The target was Excinuclease ABC subunit C from the Bacteroidota/Chlorobiota group, possibly a single domain of it.

Target sequence: MAHSVYILQSEENGRYCVGRSQNPERRVEHHNSTSTGFTARCRPWRLVFQQEFSTKDEAIQAEKLLKGWKSRKMTRYVVEGTIDLEERIGDT

Starting antibody Fv, numbered sequentially along each chain: VH: EVQLQESGPSLVKPSQTLSLTCSVTGVSVALLYNNWIRKFPGNKFEYMGYINDAGNLYYNPSLKSRISFTRDTSKNQFYLKLNSVTTEDTATYYCAIAALRIWGAGTTVTVSS VL: DVVMTQSPVSLPVSLGDQASISCRSSQSLLRSNGDNYLHWFLQKPGQSPKLLIYKASNRDSGVPDRFSGSGSGTDFTFKISRVEAEDLGVYFCFQKTHSPGTFGGGTKLEIK

Predicted starting complex, target first:
């Protein structure tokens, strides 16, 4: 069963949203249809990165690493390919 | 824009230590796996190893007794030392990051008496 | 070390032809996670290597869709559907399933 880490970017203000899903395309539709709070104020969201992991544990580790940086710059490095999440979790 | 450039001597005598520098712009070396690869005459590549973002080291066992990696985050550089070189160490040396997606231009080192 | 055997060593083509390059490993490259850590690089004359395909079949960002990879276990294939002049150079497979990672001997793609 495939598990993806994804990154959305707000077209309104450039902020990122990081998540984990089996269907990132459906998740971006959900974020764009949400009517409340921060997520609504940042619509529309664009899917700018996804990486599929073959195991749930790998995807959880990658999501935790990405969120744990709490850094827009580090997230941009992942989107741009400067940092590879799979390499950073030590799978290879 | 992220760029890497190797530097060091082009000629080294047998039994000496080869020292190379990889200079990085556009990203901190402290955030990355910092890799060394070399290409021998005849299109044969050898993966030499890495120093990663945590400071952990991997050395190819074929080189383990002779090789060391270090880095200097204030200069944004990482380094290769290869001891006791022979003519068989003649190669083009590359540094690379981002799971081997971003490479330097390479520097050719000849080991000759 | 895992031995990577590429064929052919030299592949002369005309522009617009399809090209196919084989890479065979001395050990299975399939990991328990279901991935084959087999990558394809192109080194053009006077340039450093460029990653084209990672984990057997995934195109790296910005790589044209005329490039593809397939295979699993010990036998892998790299294909160019329509060769263009900028595709000329030496292609290398690289395995990272086993330590140390090892490269194939290269396939030179050149014009007839």
């Amino acid at each position: 069963m495939a598990h993806s880490v994804y990154i959305l970017q707000s077209e309104e203000n450039g902020r990122y949203c990081v998540g984990r899903s089996q269907n990132p395309e459906r998740r971006v539709e959900h974020h764009n249809s949400t009517s409340t709070g921060f997520t609504a104020r940042c619509r529309p969201w664009r899917l700018v990165f996804q990486q599929e992991f073959s195991t749930k544990d790998e995807a959880i580790q990658a999501e935790k690493l990405l969120k744990g940086w709490k850094s827009r710059k580090m997230t941009r490095y992942v989107v741009e390919g400067t940092i590879d999440l799979e390499e950073r979790i030590g799978d290879t | 824009e992220v760029q890497l450039q190797e530097s060091g001597p082009s000629l080294v005598k047998p039994s000496q230590t080869l020292s190379l520098t990889c200079s990085v712009t556009g990203v901190s070396v402290a955030l990355l796996y910092n890799n060394w690869i070399r290409k021998f005459p005849g299109n044969k590549f050898e993966y030499m190893g890495y120093i990663n973002d945590a400071g952990n080291l991997y050395y190819n066992p074929s080189l383990k007794s002779r090789i060391s990696f270090t880095r200097d985050t204030s200069k944004n550089q990482f380094y290769l030392k290869l001891n006791s070189v022979t003519t068989e160490d003649t190669a083009t040396y590359y540094c690379a990051i981002a799971a081997l997606r971003i490479w330097g231009a390479g520097t050719t080192v000849t080991v000759s008496s | 070390d895992v031995v990577m055997t590429q064929s052919p060593v030299s592949l002369p083509v005309s522009l617009g032809d399809q090209a196919s390059i084989s890479c065979r490993s001395s050990q299975s490259l399939l990991r328990s996670n279901g991935d084959n850590y087999l990558h394809w690089f192109l080194q053009k004359p006077g340039q450093s290597p460029k990653l084209l395909i990672y984990k057997a079949s995934n195109r790296d960002s910005g790589v044209p869709d005329r490039f593809s990879g397939s295979g699993s276990g010990t036998d892998f294939t790299f294909k160019i559907s329509r060769v263009e002049a900028e595709d000329l150079g030496v292609y290398f497979c690289f395995q990272k399933t086993h330590s140390p990672g090892t490269f194939g001997g290269g396939t030179k793609l050149e014009i007839k």

All structures and binding effects described here were computed, not measured.

## Variant 1: heavy-chain D53S

Heavy-chain Asp53, in CDR-H2, lay against target Arg88 and formed a salt bridge with it. Changing it to serine left the predicted grip about as it was, and the change was not kept. Ser53 hydrogen-bonded to target Asp91, while heavy-chain Leu32 and Tyr33 gained contact with target Ile83 and Asp91, respectively. These gains may have offset the lost salt bridge.

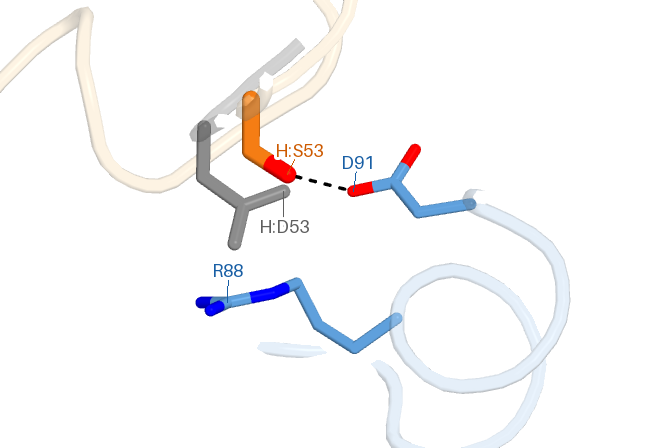
Heavy-chain D53S beside target Arg88 and Asp91, with the old side chain gray, the new one orange and target residues blue. Each close-up shows one of several predicted models, with close polar atoms joined by dashes; the text goes by what most predictions agree on, which may be fewer bonds.

## Variant 2: heavy-chain Y33K

Heavy-chain Tyr33, in CDR-H1, rested on target Glu87. Lysine seemed to help predicted binding, and this variant became the working design. Lys33 touched target Glu87 and Asp91 and formed a salt bridge with the latter, so a positive charge probably suited this acidic patch.

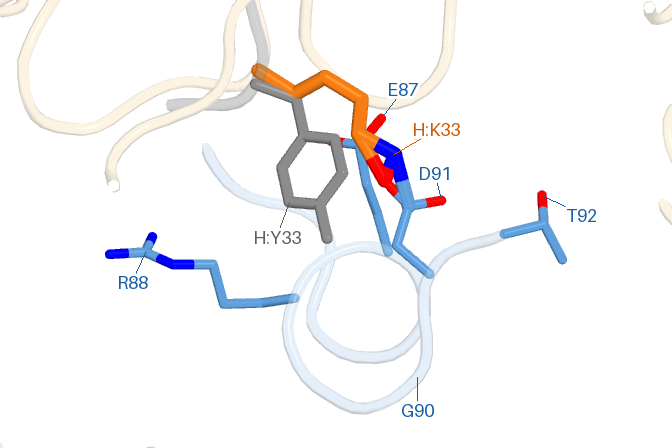
Heavy-chain Y33K among target Glu87, Arg88, Asp91 and Thr92.

## Variant 3: light-chain Y37I

Light-chain Tyr37, in CDR-L1, lay against target Glu86 and hydrogen-bonded to it. The prediction for isoleucine was far worse, so tyrosine stayed. The variant could not be placed reliably on the target. Isoleucine is shorter and has no hydroxyl, making loss of that hydrogen bond a plausible cause.

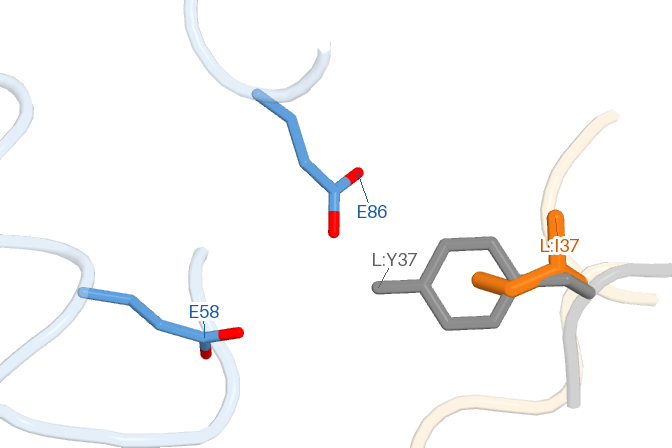
Light-chain Y37I overlaid on the earlier design's pose, near target Glu58 and Glu86.

## Variant 4: heavy-chain R101K/light-chain K96Y

Heavy-chain Arg101, in CDR-H3, formed a salt bridge with target Asp84, as light-chain Lys96, in CDR-L3, did with target Asp91. According to the model, the paired changes likely diminished binding greatly, and both were dropped. No dependable binding arrangement emerged. Altering one cation's shape and removing the other may have disrupted both bridges, but neither change could be singled out.

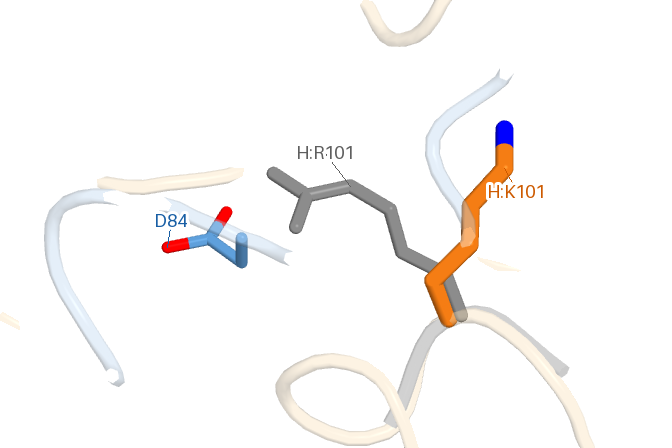
Heavy-chain R101K overlaid on the earlier design's pose, beside target Asp84.

## Variant 5: heavy-chain D53Y

Heavy-chain Asp53 still held its salt bridge to target Arg88. With tyrosine there, binding was expected to rise, and the change joined Y33K in the working design. Tyr53 lay against target Arg88 and Asp91. Its broad ring probably offered more useful contact, while removing a negative charge near acidic target residues.

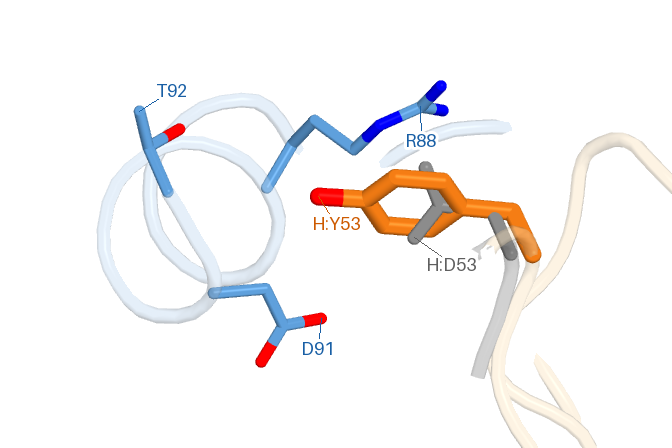
Heavy-chain D53Y beside target Arg88, Asp91 and Thr92.

## Variant 6: heavy-chain Y53E

Heavy-chain Tyr53 spanned target Arg88 and Asp91. When glutamate replaced it, binding was predicted to weaken sharply, so tyrosine was retained. Glu53 restored the salt bridge to Arg88 but came close to target Glu87. Repulsion and loss of the ring apparently outweighed that bridge, along with new contacts from heavy-chain Leu32 and Tyr50.

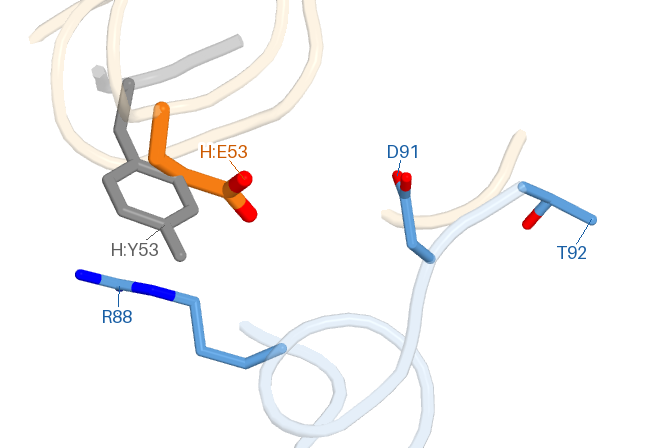
Heavy-chain Y53E beside target Arg88, Asp91 and Thr92.

## Variant 7: heavy-chain A98N

Heavy-chain Ala98, in CDR-H3, sat against target Thr82. Asparagine greatly loosened the modelled grip and was not kept. Asn98 still touched Thr82 and added hydrogen bonds to the target backbone at Gly81 and Asp84, so the contacts did not explain the loss. Fitting a larger, polar group here may have cost more than those bonds returned.

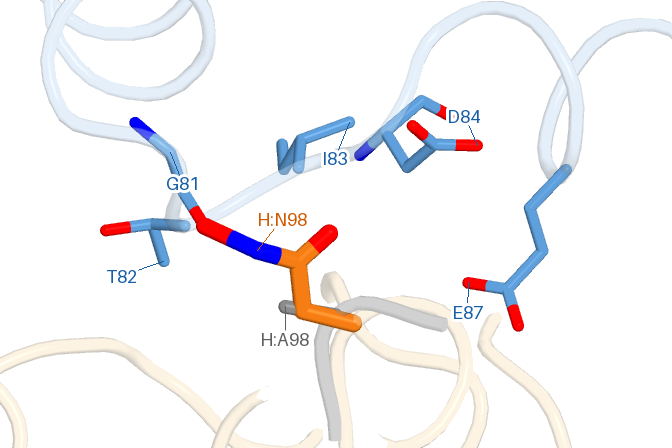
Heavy-chain A98N among target Gly81, Thr82, Ile83 and Asp84.

## Variant 8: heavy-chain A99S

Heavy-chain Ala99, in CDR-H3, touched target Asp84 and Glu87, with a backbone hydrogen bond to the latter. Serine seemed to matter little for predicted binding, and alanine stayed. Ser99 kept the backbone bond and added hydrogen bonds to both acids, which perhaps only replaced bonds to water.

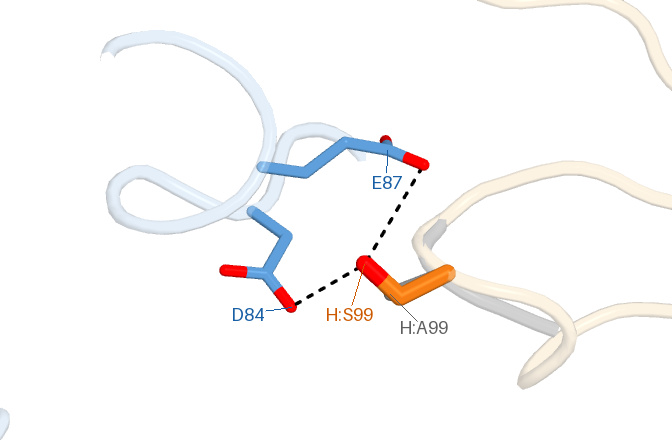
Heavy-chain A99S beside target Asp84 and Glu87.

## Variant 9: heavy-chain L31Y/light-chain P100T

Heavy-chain Leu31, in CDR-H1, nestled against target Met74 and Tyr77 and made a backbone hydrogen bond to target Arg88. Light-chain Pro100, in CDR-L3, had no consistent target contact. The computed verdict on the pair was far worse, and neither was kept. Tyr31 preserved leucine's contacts, Thr100 made no stable ones, and heavy-chain Tyr53 gained a hydrogen bond to target Glu87. None of this explained the drop; crowding by the ring or a loop altered by losing proline were both possible.

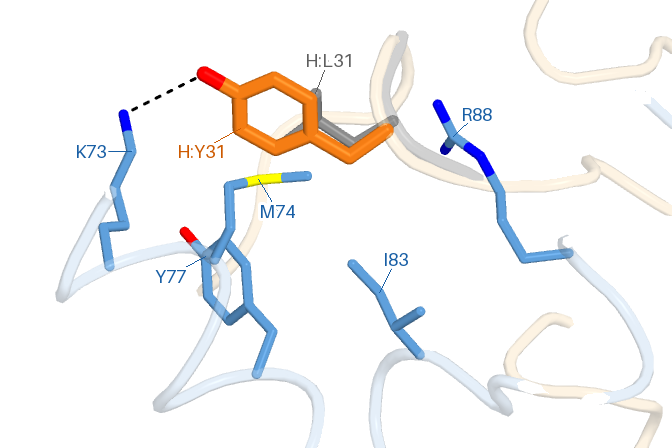
Heavy-chain L31Y among target Met74, Tyr77, Ile83 and Arg88.

## Variant 10: heavy-chain V27I

Heavy-chain Val27, in CDR-H1, touched target Tyr77 and Thr82. The model suggested that isoleucine had little effect on binding, so valine remained. Ile27 met the same residues, and its extra carbon apparently added nothing useful.

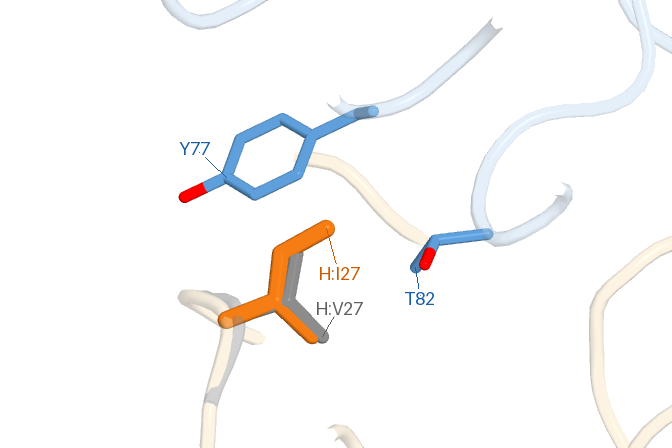
Heavy-chain V27I beside target Tyr77 and Thr82.

## Variant 11: heavy-chain I102H

Heavy-chain Ile102, in CDR-H3, only grazed target Gly81 and Thr82. With histidine, binding was expected to fall steeply, and the change was discarded. His102 brushed Gly81 alone. So small a contact difference hardly explained the result; isoleucine may instead have supported the loop's shape.

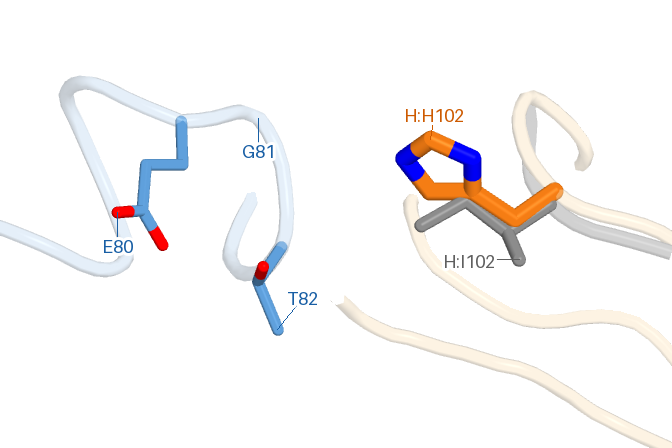
Heavy-chain I102H near target Glu80, Gly81 and Thr82.

## Variant 12: heavy-chain L31R/light-chain D35E

Heavy-chain Leu31 lay on target Met74 and Tyr77. Light-chain Asp35, in CDR-L1, hydrogen-bonded to target Ser54, close to the like charges of target Glu58 and Glu86. With both changes applied, predicted binding weakened greatly, and the working design stood. The modelled complex was too uncertain to assign contacts. Arginine may have suited the hydrophobic patch poorly, or the longer glutamate may have increased repulsion.

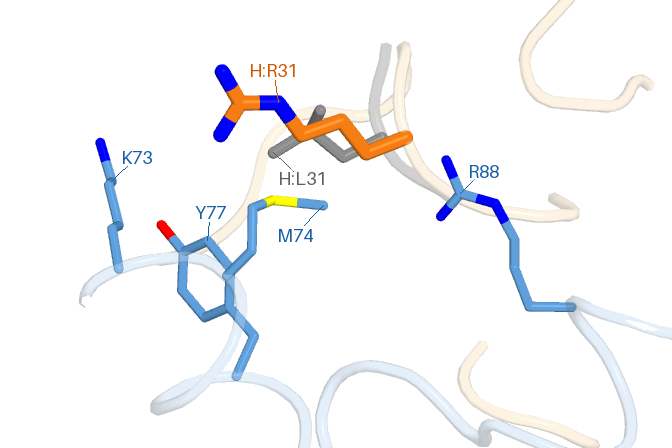
Heavy-chain L31R overlaid on the earlier design's pose, near target Lys73, Met74, Tyr77 and Arg88.

## Variant 13: heavy-chain L31V/light-chain N36D

Heavy-chain Leu31 again started against target Met74 and Tyr77, while light-chain Asn36, in CDR-L1, had no lasting target contact. Together the changes tightened the predicted grip, and both entered the working design. Val31 kept leucine's contacts, Asp36 found no regular target partner, and heavy-chain Lys33 gained packing against target Asp91. The compact valine may have seated its loop better, or Asp36 may have acted indirectly; neither was tested alone.

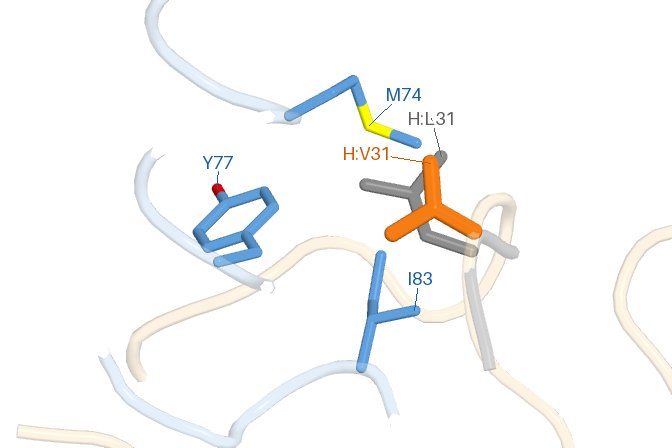
Heavy-chain L31V beside target Met74, Tyr77 and Ile83.

## Variant 14: heavy-chain V31D

Heavy-chain Val31 rested on target Met74 and Tyr77. Aspartate seemed to hurt predicted binding, so valine stayed. Asp31 kept those contacts and added a salt bridge to target Lys73, but heavy-chain Lys33 lost its packing against target Asp91. Placing a charge on a hydrophobic surface probably cost more than the bridge supplied.

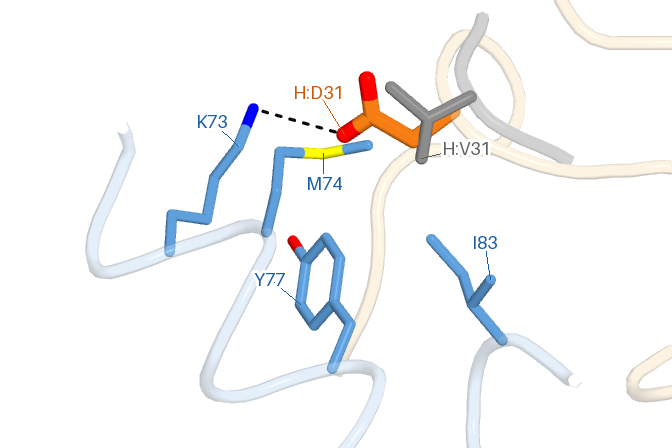
Heavy-chain V31D beside target Lys73, Met74, Tyr77 and Ile83.

## Variant 15: heavy-chain K33Y

Heavy-chain Lys33 touched target Glu87 and formed a salt bridge with target Asp91. The prediction for restoring tyrosine was worse, and lysine was retained. Tyr33 traded the bridge for a hydrogen bond. Heavy-chain Tyr53 and light-chain Lys96 gained polar contacts, but heavy-chain Val2 lost target Thr82 and heavy-chain Ala99 lost target Glu87. The reversal supported the inference that this position benefited from positive charge.

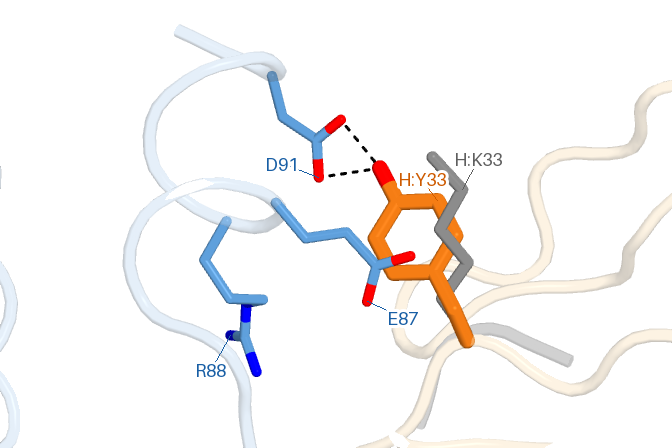
Heavy-chain K33Y beside target Glu87, Arg88 and Asp91.

## The resulting design and the target's preferences

The best design was variant 13, carrying heavy-chain L31V/Y33K/D53Y and light-chain N36D. It was predicted to bind far better than the starting antibody, with a confidently modelled interface.

Final sequence: VH: EVQLQESGPSLVKPSQTLSLTCSVTGVSVAVLKNNWIRKFPGNKFEYMGYINYAGNLYYNPSLKSRISFTRDTSKNQFYLKLNSVTTEDTATYYCAIAALRIWGAGTTVTVSS VL: DVVMTQSPVSLPVSLGDQASISCRSSQSLLRSNGDDYLHWFLQKPGQSPKLLIYKASNRDSGVPDRFSGSGSGTDFTFKISRVEAEDLGVYFCFQKTHSPGTFGGGTKLEIK

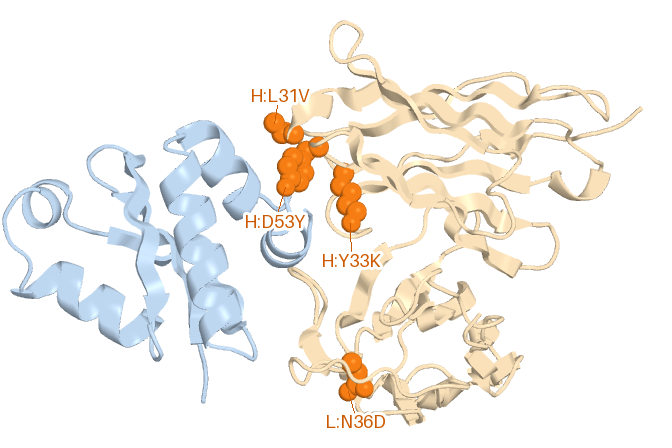
The whole final complex, with the target pale blue, the binder pale orange and side chains that differ from the start as orange spheres.

On the heavy chain, the predictions favored lysine at 33 for target Glu87 and Asp91, tyrosine at 53 across target Arg88 and Asp91, and modest hydrophobic side chains at 27 and 31 for the target's Met74, Tyr77 and Thr82 surface. Valine at 31 improved on leucine in a variant that also carried light-chain N36D, so the evidence favored keeping them together. The predictions also favored retaining heavy-chain Ala98 and Ile102, a small residue at heavy-chain 99, and light-chain Tyr37 at target Glu86, which also paired with the untested light-chain Lys55. Heavy-chain Arg101, opposite target Asp84, and light-chain Lys96 looked best left alone, though they were only changed jointly.

The predictions disfavored acids at heavy-chain 31 and 53 and, less certainly because those changes came in pairs, bulky residues at 31. Extra hydrogen bonds or salt bridges alone did not reliably improve predicted binding; a side chain's size and charge apparently had to suit its whole neighborhood.